Mutations in a nanobody directed at a Kribbella SseB-like protein

A methionine in a loop, followed directly by two glutamates, marked the site on the target, a type III secretion system SseB-like protein from Kribbella. The structures and binding outcomes described here were all predicted by computation, and none was measured.

Target sequence: MSEYLVAPMEEPDWVVSAEELAAALRERWPLARVGLGAVEGSSMLLEALIPLQPAPRELGVALSGTGQAVTLEPADLEAAAEFAVWFAGTLLPGRGIHLIEPGSMRSVEIVAGVSADEVRAGLT

Starting nanobody: QVQLQESGGGLVQPGGSLRLSCAASGSITNILSMGWYRQTPGNQRELVATIKGDGKLKYADSLKGRFTISRENAENTVYLQMNSLKPEDTAIYYCKYVNIQSEGDPGYYWGQGTQVTVSS

The predicted pose of the binder on its target:
Amino acid sequence: MSEYLVAPMEEPDWVVSAEELAAALRERWPLARVGLGAVEGSSMLLEALIPLQPAPRELGVALSGTGQAVTLEPADLEAAAEFAVWFAGTLLPGRGIHLIEPGSMRSVEIVAGVSADEVRAGLT
Amino acid sequence: QVQLQESGGGLVQPGGSLRLSCAASGSITNILSMGWYRQTPGNQRELVATIKGDGKLKYADSLKGRFTISRENAENTVYLQMNSLKPEDTAIYYCKYVNIQSEGDPGYYWGQGTQVTVSS
């Protein structure tokens, strides 16, 4: 099972706009399949599936109903780290968020200027 | 829901020691972080120490090794051992838990606080 979480450990004063995230996702990954809005029985504001290289690697992305957490499933650590760094730098510059591995409860803070390799090292 | 109850605060002379306890009850699963913060009148709460769900520790730099956080998993209790106390450590000390709730959102829980007063 490969699942990661991108979320703050301090109470956030921000909300990620699903529309802004969708636009950013499509710009960064033109082949992503992005769905906006709540579906019946779901509180997710956005769901996306990003095909990655090499096939058939995929990254699944879901923005929670609060707009304050992102679940990455399916995901491998490399994809999760790359996403977390891009997400923090693009949508939440200067905000405190973490990449979290729920199975182990390990986490690493996504600091300004951090590389994906440094984030991966924080979870190994 | 998580309920937090702090204890162990009180009045102590400079140079003394106190041990704070924070007992957690309710839905105690998927713990990301447990910790202690403190607040003086007119100021924001500041970090004292945290222990992550994987056991990693973090302390505020200004404490210079005088405080130790620890956890007793069997009772879902976190402790703060405070040694070499100084008047500037006088504050209300708050326990905080962070867990993962449904759909990945964190839950943030605070105790009601316990007063620590360091005075000659």

Residues were numbered sequentially along each chain, not by an antibody scheme. In the starting model, the binder's CDR3 and framework met the target's P8 to P12 loop, CDR1 lay against target M9 and M105, and CDR2 reached target R106 and S107. This nanobody was the first working design.

The first step was P106E in CDR3, where the proline rested on target A7. Predicted binding was weaker. The glutamate touched target A7 and P8 and hydrogen-bonded to H98, but binder L32, Y37 and K96 lost contacts with target M9, E10 and E11, respectively. Accommodating a charge here probably disturbed the hold on the loop.

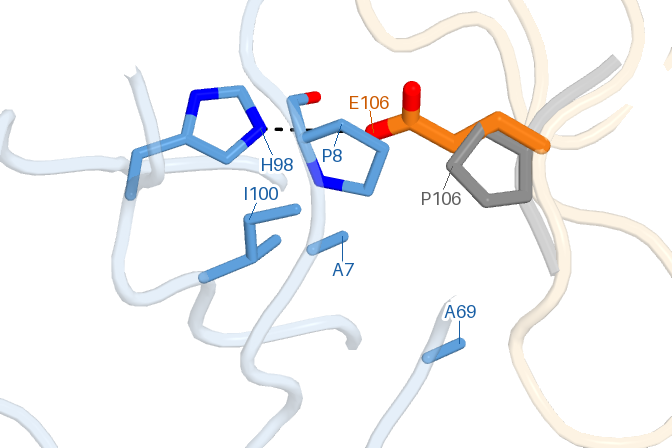
Binder P106E near target A7, P8, A69, H98 and I100, with the old side chain gray, the new one orange and target residues blue. In every panel, a dashed line is a polar contact in that particular model; the discussion ignores those that don't recur across predictions.

In G53E+Y108G, the CDR2 glycine had grazed target M105, while the CDR3 tyrosine had lain along M9 to P12 and hydrogen-bonded to the P8 backbone. The modelled interaction became much weaker. E53 settled against target M105, but G108 made no lasting contact, and binder W110 lost its hydrogen bond to target E11. Removing the ring was the likelier cause, although the mutations were not separated.

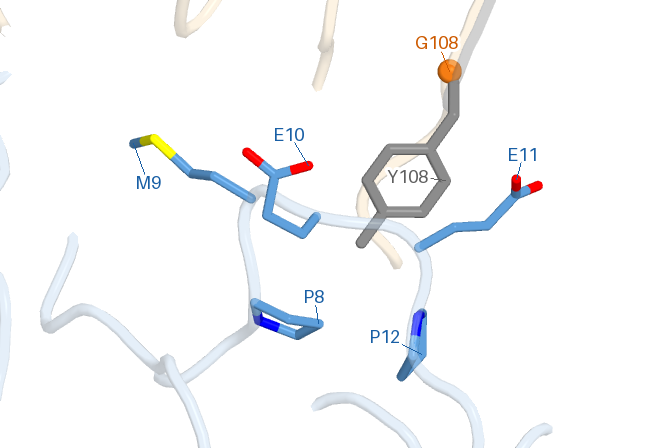
Binder Y108G beside the target loop from P8 to P12.

K96R replaced a CDR3 lysine that formed salt bridges with target E10 and E11 and a hydrogen bond to the M9 backbone. Predicted binding hardly changed, and lysine stayed. Arginine kept the links to M9 and E10 but not E11, while binder L32 gained contact with target M105. Conserving the positive charge may have been sufficient.

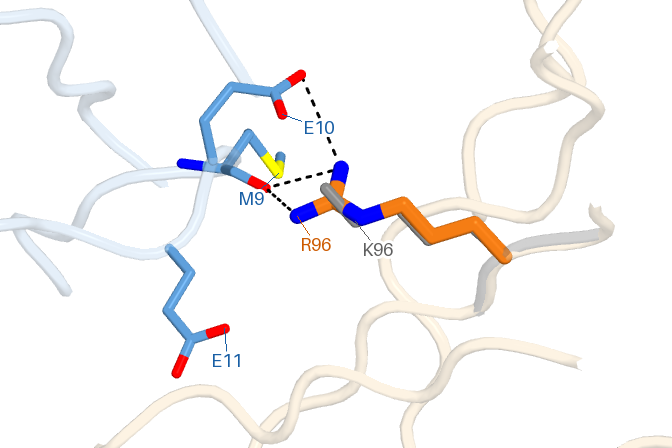
Binder K96R with target M9, E10 and E11.

G53I+D54L altered adjacent CDR2 residues, the glycine that skimmed target M105 and an aspartate lying against R106. By the model, this variant was less likely to bind. I53 still only brushed M105 and L54 still met R106, so the contacts did not explain the decline.

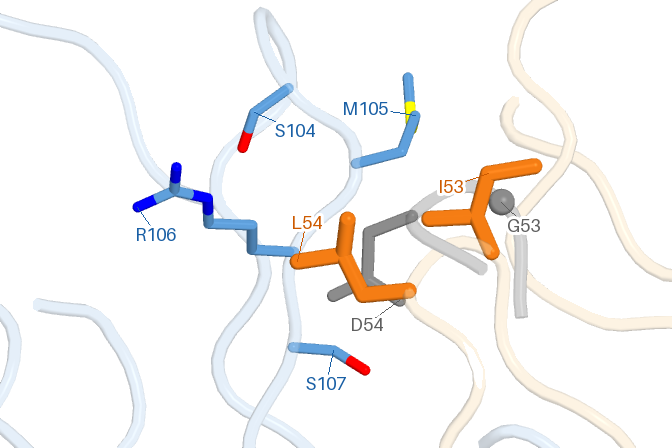
Binder G53I+D54L alongside target S104 to S107.

Next came K52R, at a CDR2 lysine hydrogen-bonded to the side chain and backbone of target S107. The modelled interaction was about as strong as before, and the mutation was not adopted. Arginine gave up the backbone bond and gained contact with target M9, apparently an even trade.

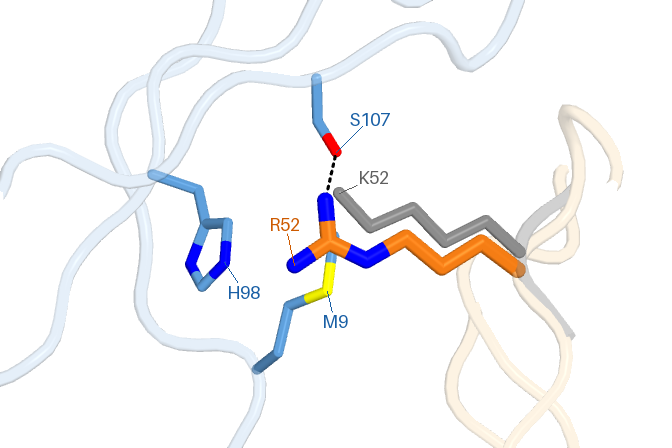
Binder K52R among target M9, H98 and S107.

E103D+Y108L changed two CDR3 residues: a glutamate that hydrogen-bonded to target S43 and leaned on M44, and the tyrosine spanning P8 to P12. Predicted binding weakened sharply. D103 scarcely reached M44, and L108 met only E10 and E11, without the bond to P8. Leucine probably could not replace tyrosine's broad ring and hydroxyl, though the shorter acid may have contributed.

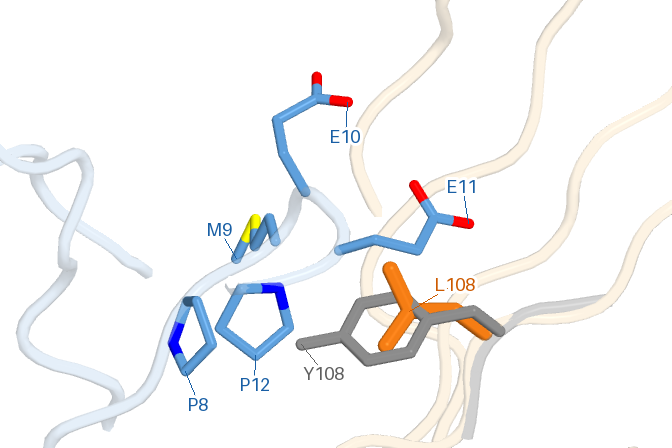
Binder Y108L against target P8 to P12.

G53L+D105Y combined a change at the glycine near target M105 with one at a CDR3 aspartate hydrogen-bonded to target S64 and T66. The model made this variant far less likely to bind. L53 lay against M105, but Y105 lost both bonds and only grazed target L5, S64 and A69. The two target hydroxyls plausibly suited a compact carboxylate, although bulk at position 53 could also have hurt.

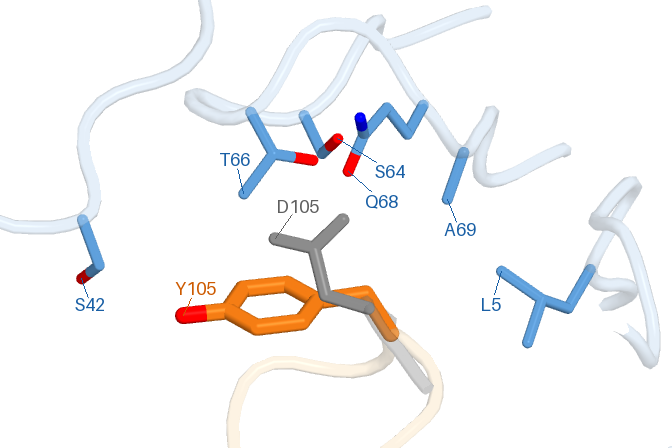
Binder D105Y near target L5, S64, T66 and A69.

I28L+S33L fell in CDR1, where the isoleucine had no persistent target contact and the serine just reached M9. Predicted binding was stronger, and both mutations entered the working design. L28 remained off the interface, whereas L33 packed against M9. Better hydrophobic cover of the methionine was the likely benefit, but an indirect effect of L28 could not be excluded.

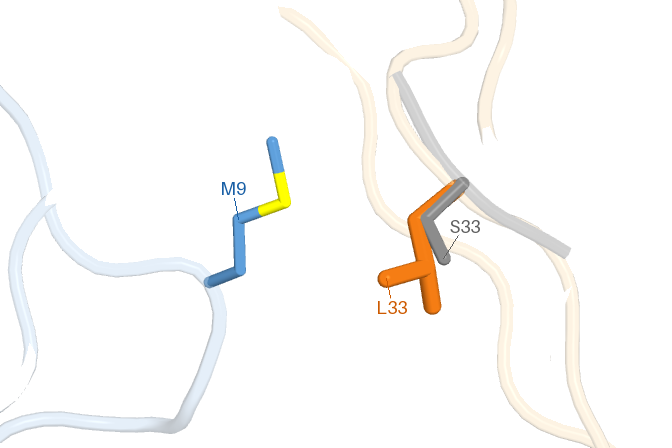
Binder S33L next to target M9.

G53A+G104P replaced two glycines, one in CDR2 lightly touching target M105 and one in CDR3 lightly touching L5, A69 and T71. The modelled interaction grew stronger, and the pair was carried forward. A53 still only skimmed M105, while P104 pressed against target M44 and S64. Binder D54 and K56 gained hydrogen bonds to the target S107 backbone, although binder I100 and E103 lost some packing. Either substitution could have helped by stiffening its loop, and proline also added contact surface.

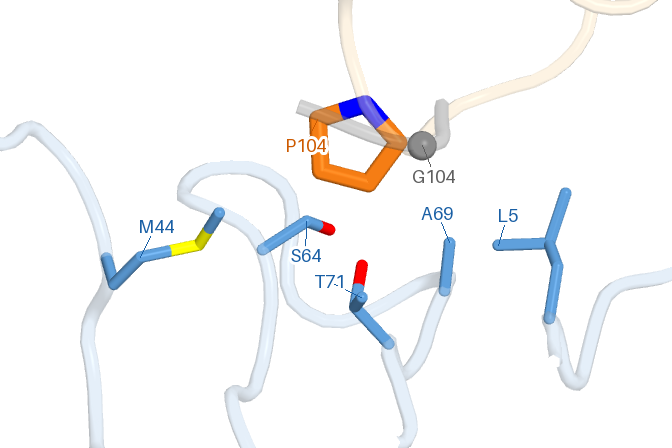
Binder G104P with target L5, M44, S64, A69 and T71.

The following step, L33I+V98Y, changed the CDR1 leucine resting on target M9 and a CDR3 valine at the edge of the same methionine. Binding became far less likely, by the model. No reliable arrangement of the complex emerged, so new contacts could not be assigned. Crowding around M9 was one possible explanation.

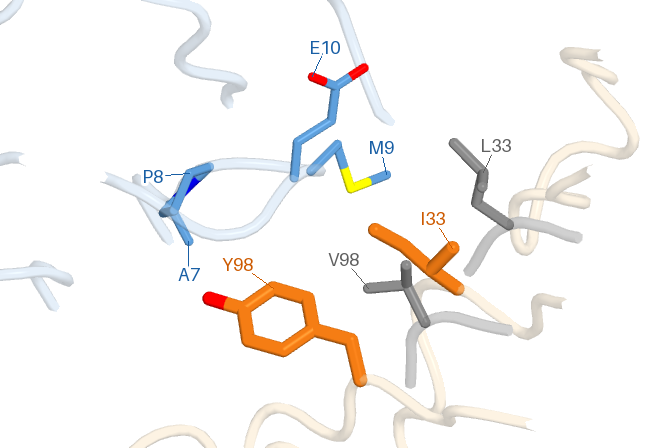
Binder L33I+V98Y and target A7 to E10.

D54N removed the charge from the CDR2 aspartate, which now lay against target R106 and hydrogen-bonded to the S107 backbone. The result was weaker predicted binding. Asparagine made only glancing contact with S107, and binder K56 lost its bonds to the backbone of target S107 and G122. The negative charge may have held this loop in place near the positive R106.

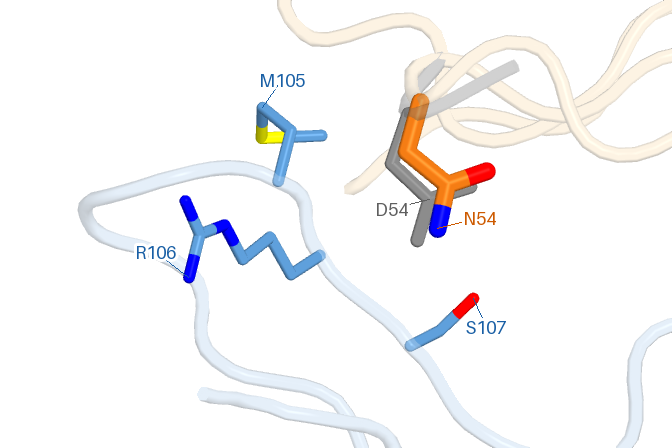
Binder D54N beside target M105, R106 and S107.

P106L returned to the CDR3 proline on target A7. Predicted binding strengthened, and leucine joined the working design. It kept the A7 contact and also reached target I100. Binder I100 and E103 gained packing on target L5, and binder P104 exchanged target M44 for V70. Taken with the glutamate result, this suggested a patch that favored added hydrophobic surface over charge.

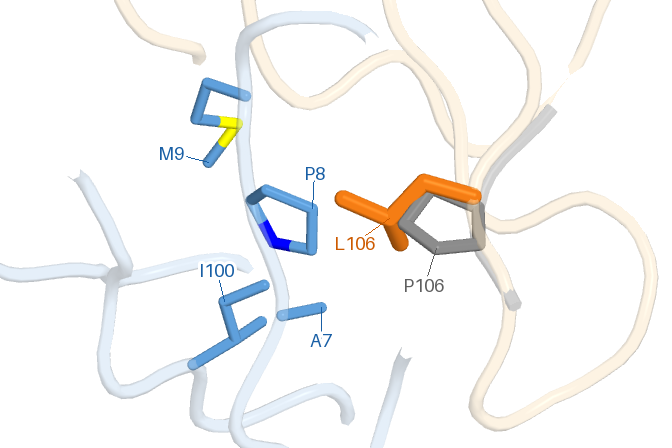
Binder P106L near target A7, P8, M9 and I100.

N30Y replaced a CDR1 asparagine that by then only brushed target M105. The modelled interaction was essentially unchanged, so asparagine was retained. The tyrosine did pack against M105, but extra contact there seemed to be worth little.

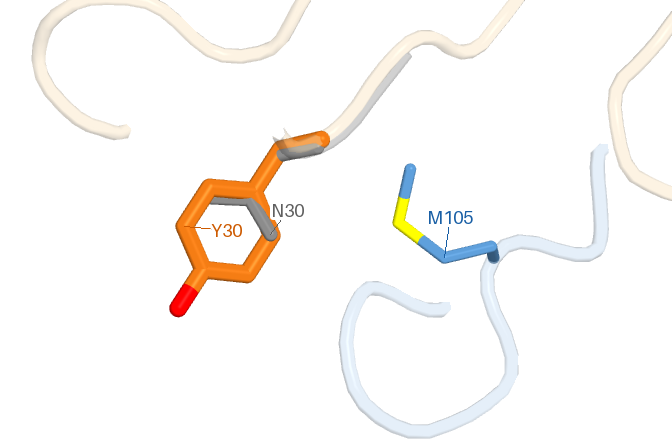
Binder N30Y next to target M105.

D54F placed an aromatic ring where the CDR2 aspartate met target R106 and the S107 backbone. This variant was less likely to bind, according to the model. Phenylalanine spread over target S104, M105 and R106, but the S107 bond disappeared, as did the bonds from binder K56 to the target backbone. As with asparagine, losing the carboxylate appeared to undo a polar network, and packing did not compensate.

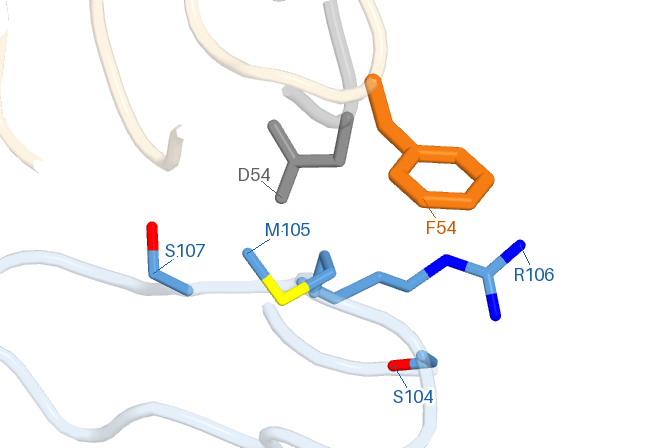
Binder D54F alongside target S104 to S107.

K96Q+Y108L altered the CDR3 lysine paired with target E10 and E11 and the tyrosine lying along the same loop. Predicted binding was much weaker. Q96 formed no salt bridges and barely reached M9, L108 contacted only E10 and E11, and binder W110 no longer packed against E11. Both mutations probably loosened the hold on the loop, in unknown proportions.

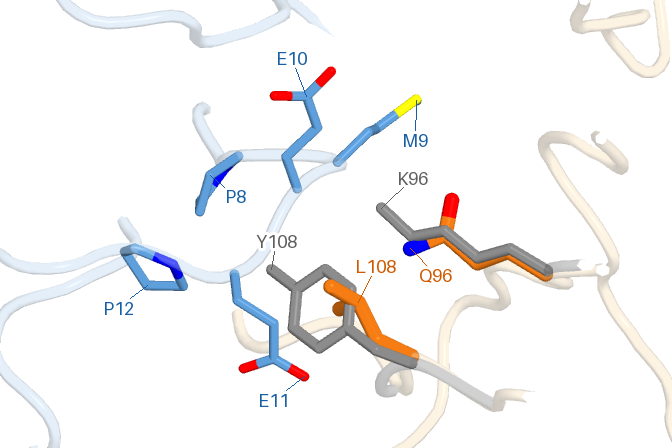
Binder K96Q+Y108L with target P8 to P12.

The best design overall carried I28L+S33L+G53A+G104P+P106L. Its predicted binding was much stronger than that of the starting nanobody, and its interface was modelled with confidence.

Final nanobody: QVQLQESGGGLVQPGGSLRLSCAASGSLTNILLMGWYRQTPGNQRELVATIKADGKLKYADSLKGRFTISRENAENTVYLQMNSLKPEDTAIYYCKYVNIQSEPDLGYYWGQGTQVTVSS

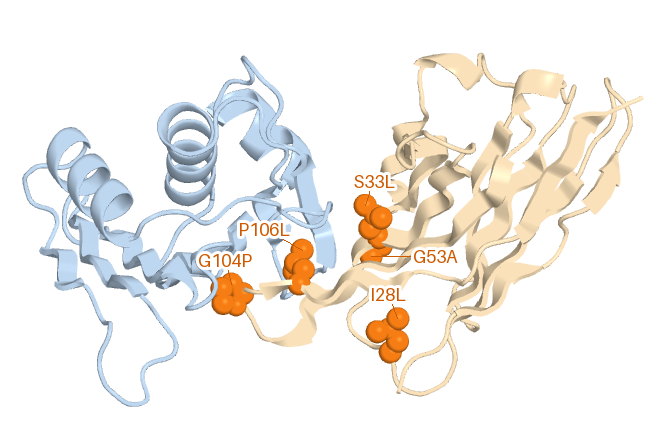
The whole final complex, with the target pale blue, the binder pale orange and side chains that differ from the start as orange spheres.

The predictions favored a binder that engaged the target's P8 to P12 loop through both charge and shape. This meant lysine or arginine at binder position 96 facing the glutamates, tyrosine at 108 along the loop, and L32, L33 and V98 around target M9, supported by hydrogen bonds from framework Y37 and W110. Leucine at binder position 106 suited target A7 and I100, and alanine at 53 with proline at 104 was favored as a pair. The preferred polar anchors were aspartate at 54 beside target R106 and S107, a basic residue at 52, and probably aspartate at 105 facing target S64 and T66.

The predictions argued against glutamate at binder position 106 and uncharged replacements at 54. On the evidence of paired mutations only, they also disfavored shrinking Y108 or E103, neutralizing K96, placing large side chains at 53 or 105, and combining isoleucine at 33 with tyrosine at 98. Added hydrophobic contact was most useful in the models when it left the existing salt bridges and hydrogen bonds intact.